Substitutions in a minibinder against a MerR family regulator

The target is a MerR family transcriptional regulator from Bacillota: MTAQYSIGEFAKLTGLSTYTLRYYEKEKLITPARDNHERRFYTEHDIKWVGFLLYLKGTGMSMNEIKQYVKLRAQGDETIPARRELLNQVQARCVAQIEEMKMKM

The starting binder has 84 residues: MTLREKVEEIARSYAAALGDDYSIRINIERNKRKRMYLANITLFNKKGKKLALLLILIREGDEEDERRMAVKIRNFVDAAPFFQ

Co-folded model of the target and the binder:
């Protein structure tokens, strides 16, 4: 059984503001379903998806890079190599930044 | 309890969601001069291919950094299917 959450409940569960959730929807990073009264609802899958977006943000990806990744993913499995290359590049930058910090330490 | 043991306990608590399709590997490095730890959590598919890497800096003895670490690990493990 899949629970359904209002935007307010989802904000609490994800730790995001409702403003941020509306912004993510505007930028097509998340696409919540609508109920019979055209109100947004979110699911457990959406919780995990937002966790993924927050991971990407935590790697230092710019909003444009995150949008690029999400757009590639929406195009289907053919873009898996391109998505992986984008992740590798961003993670290499993060590793390099951490190695630089270790050297100054 | 060491930081590595804390990280492993957190990861183990979420491991059931990984099932047989994914695995993780954990490495902790300590920088004594800066009094910091670097936690490196790597996600693999069942064929052993590296899918993703999570890097977390934790200040020694900082409870807020440890709480943030737990949230980041949960989000990362839960997101495993999205890294394909």

The site is mostly helical. It includes an aromatic patch around target Trp49, Phe52 and Tyr55, and a largely hydrophobic stretch from Cys94 to Met105. The binder faces these mainly with its strands, its second helix and its tail. All structures here are computer models, and the binding outcomes are predicted from them rather than measured. Each mutant is built from and compared with the reference, meaning the best design so far.

Leu54Ala/Phe76Ile changes two binder residues that rest against target Tyr55. The mutant ranks lower. Ile76 still reaches the tyrosine and binder Ala52 joins it, but Ala54 makes no lasting contact. The smaller side chains probably cover the ring less well.

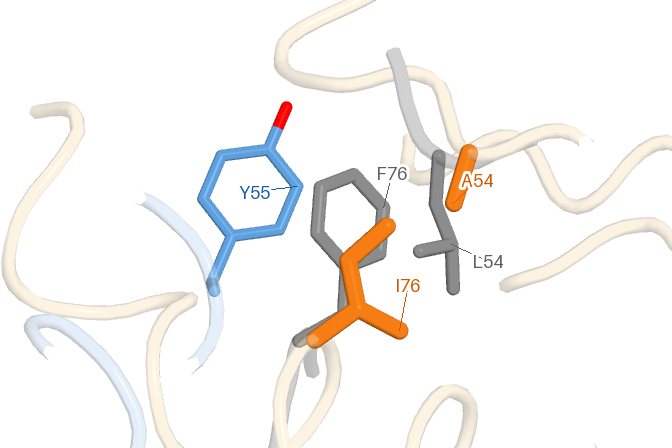
Leu54Ala/Phe76Ile beside target Tyr55, with old side chains gray, new ones orange and target residues blue. These views use one predicted model apiece and draw its polar contacts as dashes; the discussion ignores those that don't recur across predictions.

Leu51Glu/Phe76Val replaces a leucine that grazes target Arg84 and, again, the phenylalanine on target Tyr55. This is a far poorer predicted binder. Glu51 finds no steady partner, and although Val76 and binder Ala52 touch Tyr55, binder Leu54 comes away from it. Disturbed packing may contribute, but the substitutions cannot be separated.

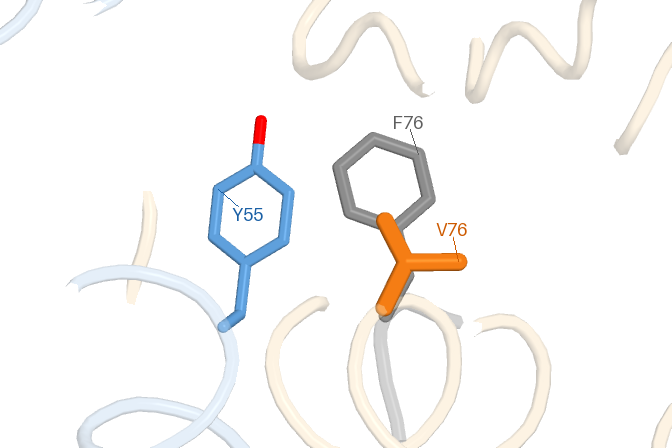
Phe76Val next to target Tyr55.

Gln84Ile alters the binder's last residue, which only brushes target Tyr69, Arg73, Ile80, Arg83 and Arg84. The ranking is about the same, so glutamine stays. The isoleucine settles against Ile80, a contact that apparently adds little.

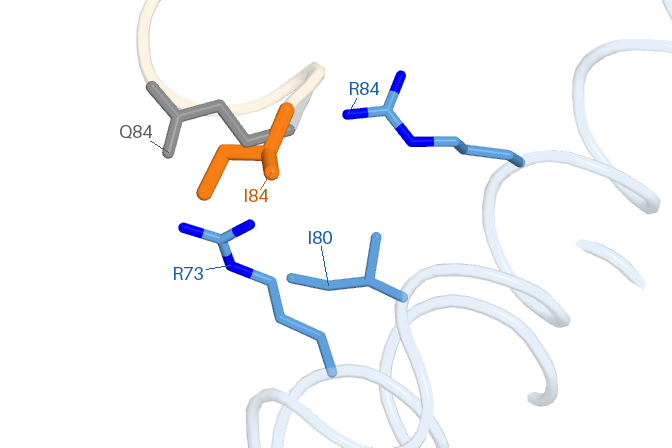
Gln84Ile with target Arg73, Ile80 and Arg84.

Leu38Thr shortens a second-strand residue lying against target Ile98. It ranks about level and is not kept. Threonine only skims target Ile98 and Lys102, suggesting that the leucine's packing matters little in this reference.

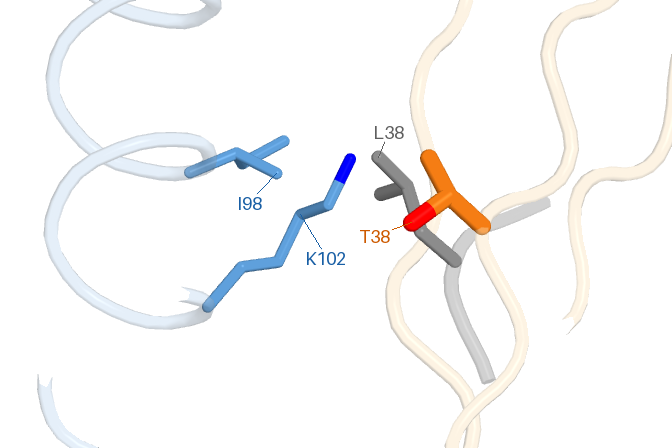
Leu38Thr near target Ile98 and Lys102.

Phe82Gln removes a second-helix ring nestled among target His45, Lys48, Trp49, Phe52 and Arg73. The mutant ranks far lower. Glutamine still touches Trp49 and Phe52 and hydrogen bonds to Arg73, but a narrow polar group seems a poor replacement for a broad aromatic face.

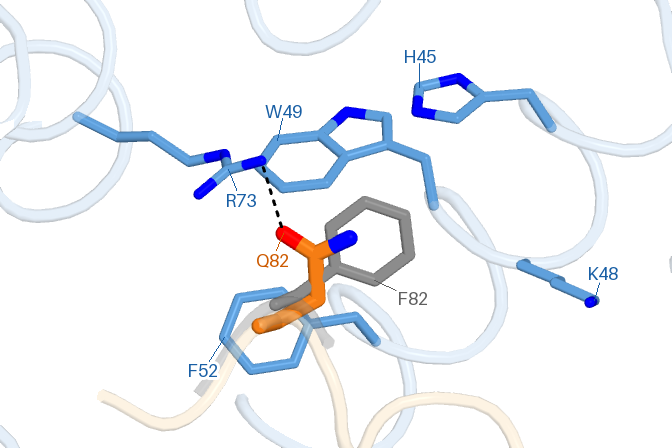
Phe82Gln among target His45, Lys48, Trp49, Phe52 and Arg73.

Phe83Leu changes the neighboring tail residue, which contacts target Phe52 and Tyr55. It ranks higher and becomes the reference. Leucine keeps both partners, while binder Asp78 gains a salt bridge to target Lys48, binder Ala79 reaches Tyr55, and binder Gln84 meets target Ile80. The benefit may come from these surrounding adjustments.

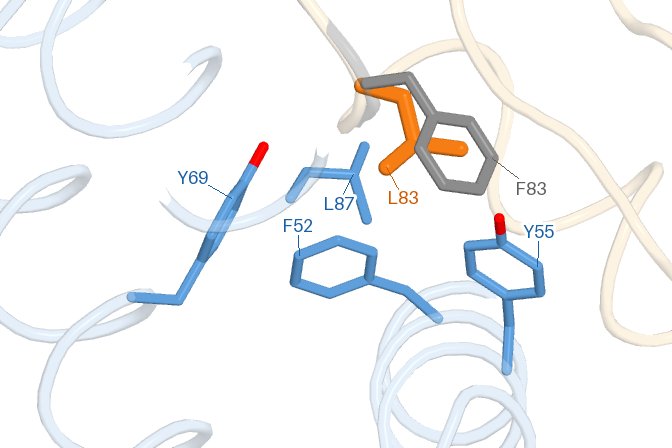
Phe83Leu with target Phe52, Tyr55, Tyr69 and Leu87.

Lys34Ile/Phe76Trp replaces a loop lysine touching target Met105 and enlarges the ring on target Tyr55. Predicted binding is far poorer. The binder cannot be placed reliably, so contacts offer no explanation, though crowding by tryptophan is one possibility.

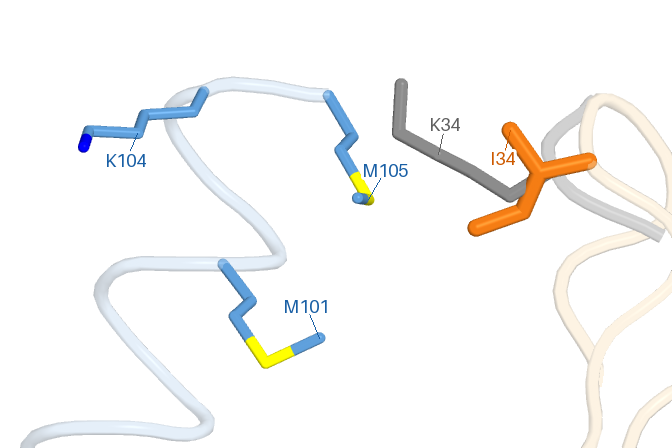
Lys34Ile, overlaid on the earlier design's pose, near target Met101, Lys104 and Met105.

Leu53Asp/Leu57Met changes the third strand, where Leu53 makes a backbone hydrogen bond to target Tyr55 and Leu57 touches target Ile98 and Met101. The pair ranks lower. Asp53 keeps that bond and adds another to target Gln91, while Met57 retains only Met101. Lost packing or a charge near hydrophobic surface could outweigh the extra bond.

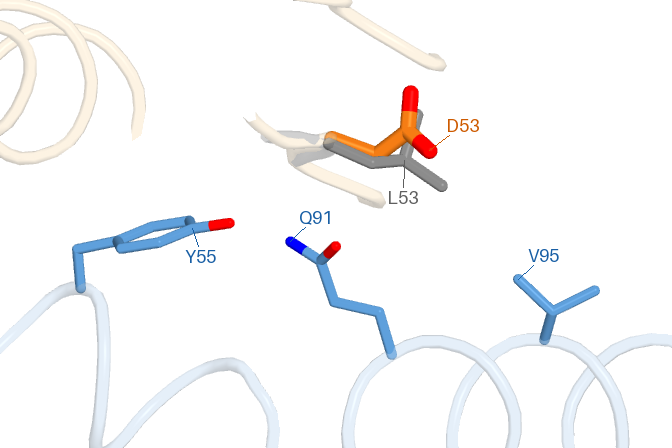
Leu53Asp with target Tyr55, Gln91 and Val95.

Ala52Gly trims a third-strand residue that now sits against target Tyr55. The result is a poorer predicted binder. Glycine only grazes target Tyr55 and Gln91, and losing the methyl group probably costs both packing and strand rigidity.

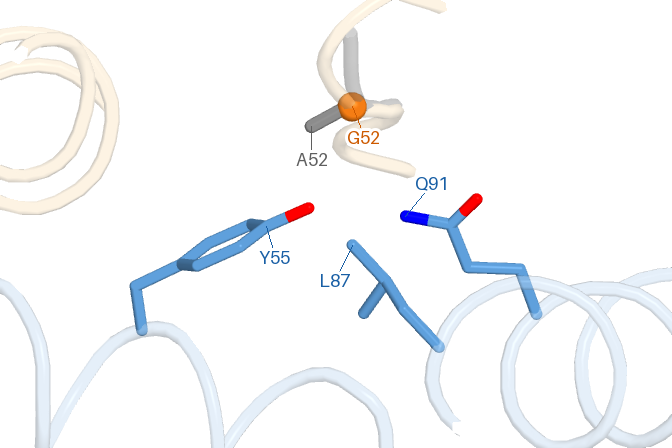
Ala52Gly near target Tyr55, Leu87 and Gln91.

Asp78Asn neutralizes the helix residue paired with target Lys48. The ranking hardly moves, and aspartate stays. Asparagine still leans on the lysine without the salt bridge, so the charge pairing appears dispensable.

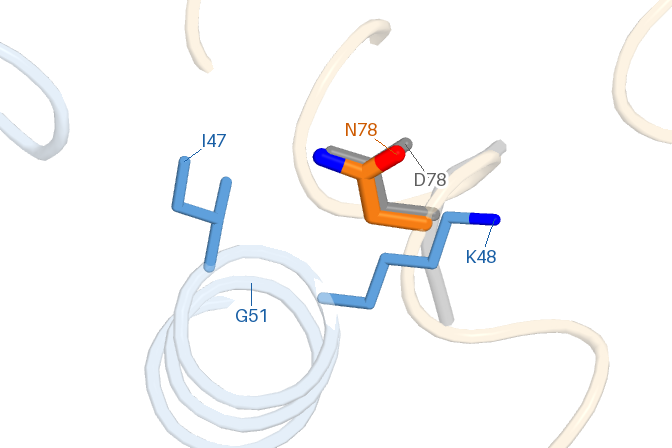
Asp78Asn with target Ile47, Lys48 and Gly51.

Ala52Gly/Leu55Pro/Leu83Phe again trims the alanine on target Tyr55, replaces a strand leucine on target Cys94 and Val95, and restores phenylalanine where leucine touches target Phe52 and Tyr55. The mutant ranks higher, and all three substitutions carry forward. Gly52 has no steady contact, but Pro55 lies against target Cys94, Ile98 and Met101, and binder Leu38 moves from Ile98 to target Met101, Lys102 and Met105. Phe83 adds target Leu87 and a backbone hydrogen bond to target Arg84. Since Gly52 and Phe83 each fare worse in single comparisons, proline may be reseating the sheet, although it is never tested alone.

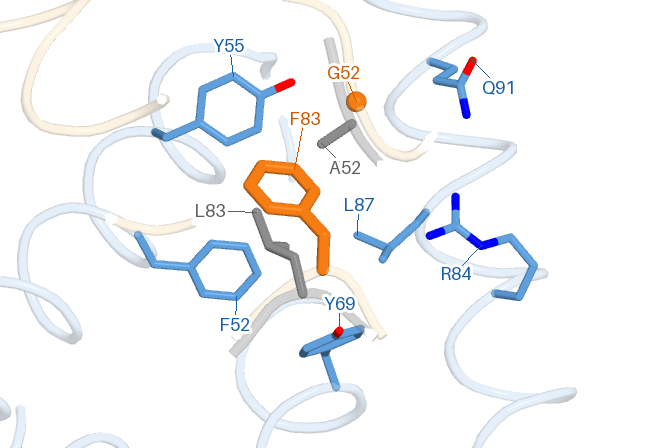
Ala52Gly/Leu83Phe with target Phe52, Tyr55, Tyr69, Arg84, Leu87 and Gln91.

Lys49Ile/Leu53Glu/Leu54Tyr replaces a lysine near the like-charged target Arg84, a leucine on target Cys94 and Ile98, and a leucine on target Tyr55. It ranks below the new reference. Ile49 has no stable partner, Tyr54 adds target Thr59, and Glu53 gains a backbone bond to target Gln91 but leaves Cys94. As with aspartate, an acid at binder position 53 may be unfavorable, though neither is tested alone.

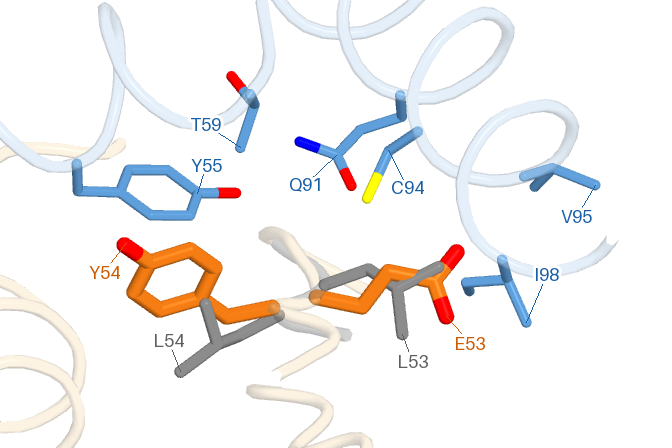
Leu53Glu/Leu54Tyr with target Tyr55, Thr59, Gln91, Cys94, Val95 and Ile98.

Leu38Tyr/Phe83Ile changes the leucine spanning target Met101, Lys102 and Met105 and the ring touching target Phe52, Tyr55 and Leu87. This mutant ranks far lower. Tyr38 contacts target Ile98 and Lys102 but neither methionine, and Ile83 keeps only Phe52. Thinner packing in both regions is a likely cause.

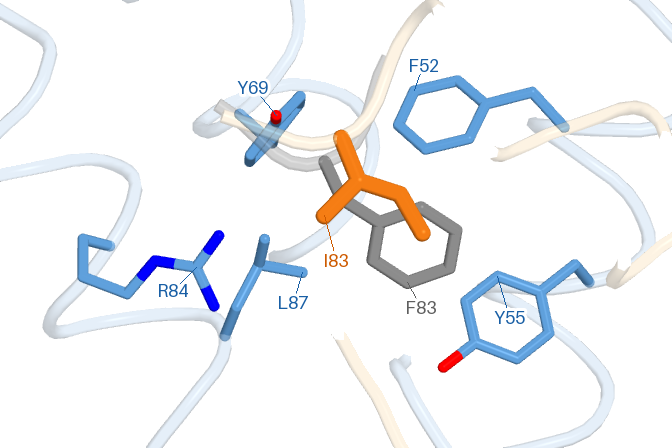
Phe83Ile with target Phe52, Tyr55, Tyr69, Arg84 and Leu87.

Pro55Ile/Leu57Tyr replaces the proline on target Cys94, Ile98 and Met101 and the leucine on target Met101, Lys104 and Met105. It is a poorer predicted binder. Ile55 retains only Ile98 and Tyr57 only Met101, while binder Leu38 leaves both methionines for Ile98. The bulkier pair probably fits this helix less closely.

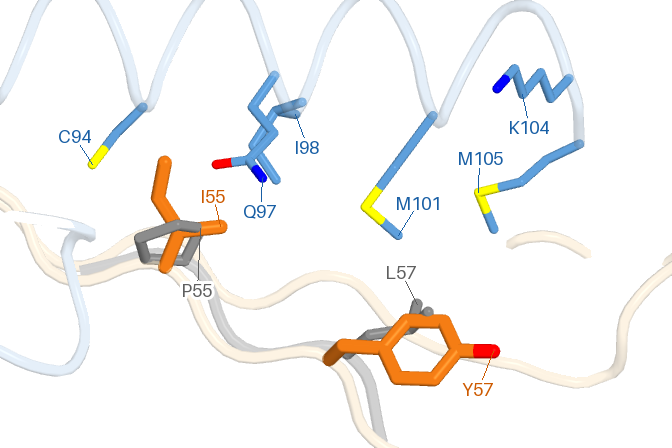
Pro55Ile/Leu57Tyr along target Cys94, Gln97, Ile98, Met101, Lys104 and Met105.

Asn40Val/Ala79Gly alters a second-strand asparagine against target Ile98 and a helix alanine against target Phe52. The pair ranks higher and becomes the reference. Val40 stays on Ile98, while Gly79 scarcely reaches Phe52. Valine suits both a strand and a hydrophobic neighbor, which could explain the gain, but glycine's share is unknown.

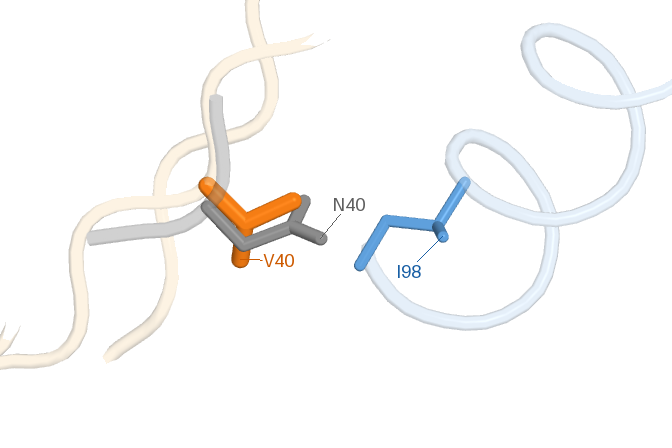
Asn40Val beside target Ile98.

Phe82Glu/Phe83Met replaces adjacent rings, the first on target His45, Lys48, Trp49 and Phe52, the second on target Phe52 and Tyr55. Predicted binding is poorer. Met83 keeps its partners, while Glu82 hydrogen bonds to target Tyr69 and forms a salt bridge with target Arg73 but loses His45 and Lys48. Polar bonds again seem unable to make up for aromatic packing.

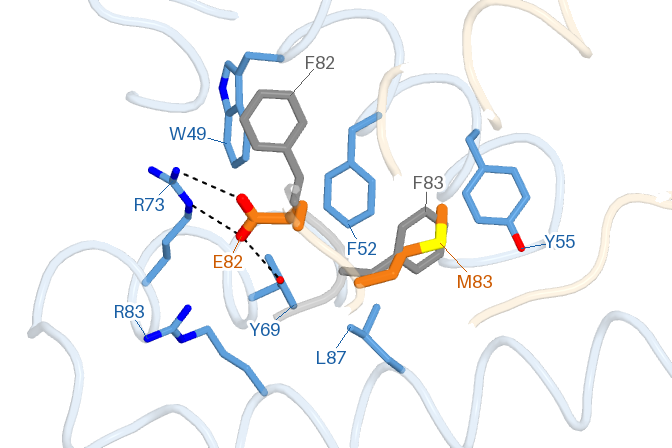
Phe82Glu/Phe83Met with target Trp49, Phe52, Tyr55, Tyr69, Arg73, Arg83 and Leu87.

Glu29His changes a first-strand residue resting on target Met105. It ranks about the same, so glutamate stays. Histidine makes only glancing contact with target Lys102 and Met105, suggesting that this position contributes little.

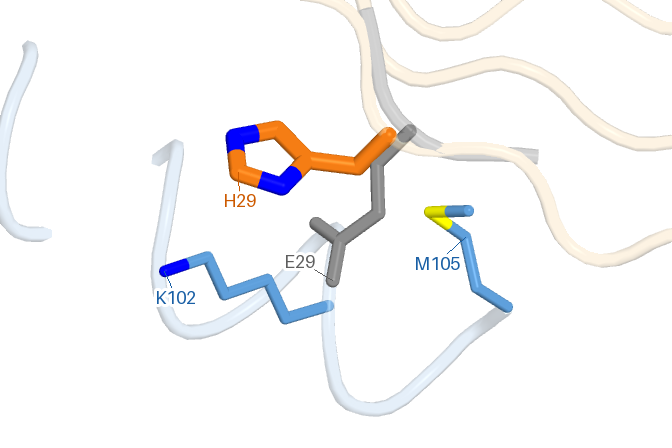
Glu29His near target Lys102 and Met105.

The best design overall is Asn40Val/Ala52Gly/Leu55Pro/Ala79Gly, which ranks far higher than the start and has a confidently modeled interface: MTLREKVEEIARSYAAALGDDYSIRINIERNKRKRMYLAVITLFNKKGKKLGLLPILIREGDEEDERRMAVKIRNFVDGAPFFQ

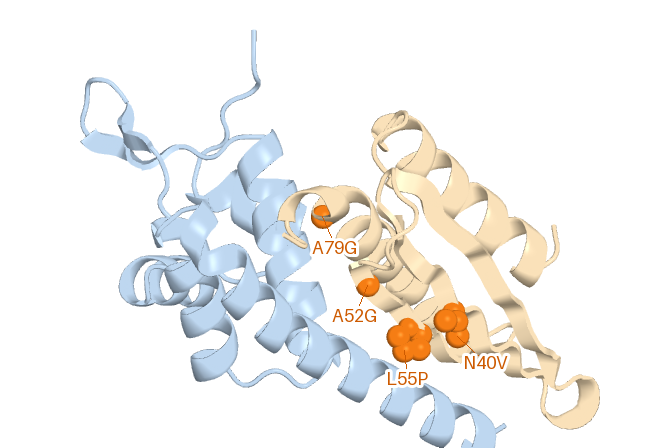
The final complex, with the target pale blue, the binder pale orange and side chains that differ from the start as orange spheres.

Against this target, the predictions favor close hydrophobic packing in two regions. At the aromatic patch, the clearest preference is for phenylalanine at binder position 82. Position 83 takes leucine or phenylalanine, depending on the surrounding sequence. Binder Leu54 and Phe76 cover target Tyr55, and every mutant changing either ranks lower, though always with other substitutions present.

Along target Cys94 to Met105, the predictions favor compact nonpolar side chains: binder Val40 and Pro55, with leucines at 38, 53 and 57. The backbone of binder position 53 also hydrogen bonds to target Tyr55. The binder's glycines at 52 and 79 are supported only in combination, and Gly52 alone is unfavorable.

The models argue against polar replacements at binder position 82 and, less directly, against acids at 53 and tyrosines at 38 or 57. The substitutions tried at 29, 78 and 84 make little difference, and a new hydrogen bond or salt bridge is generally not predicted to repay lost packing.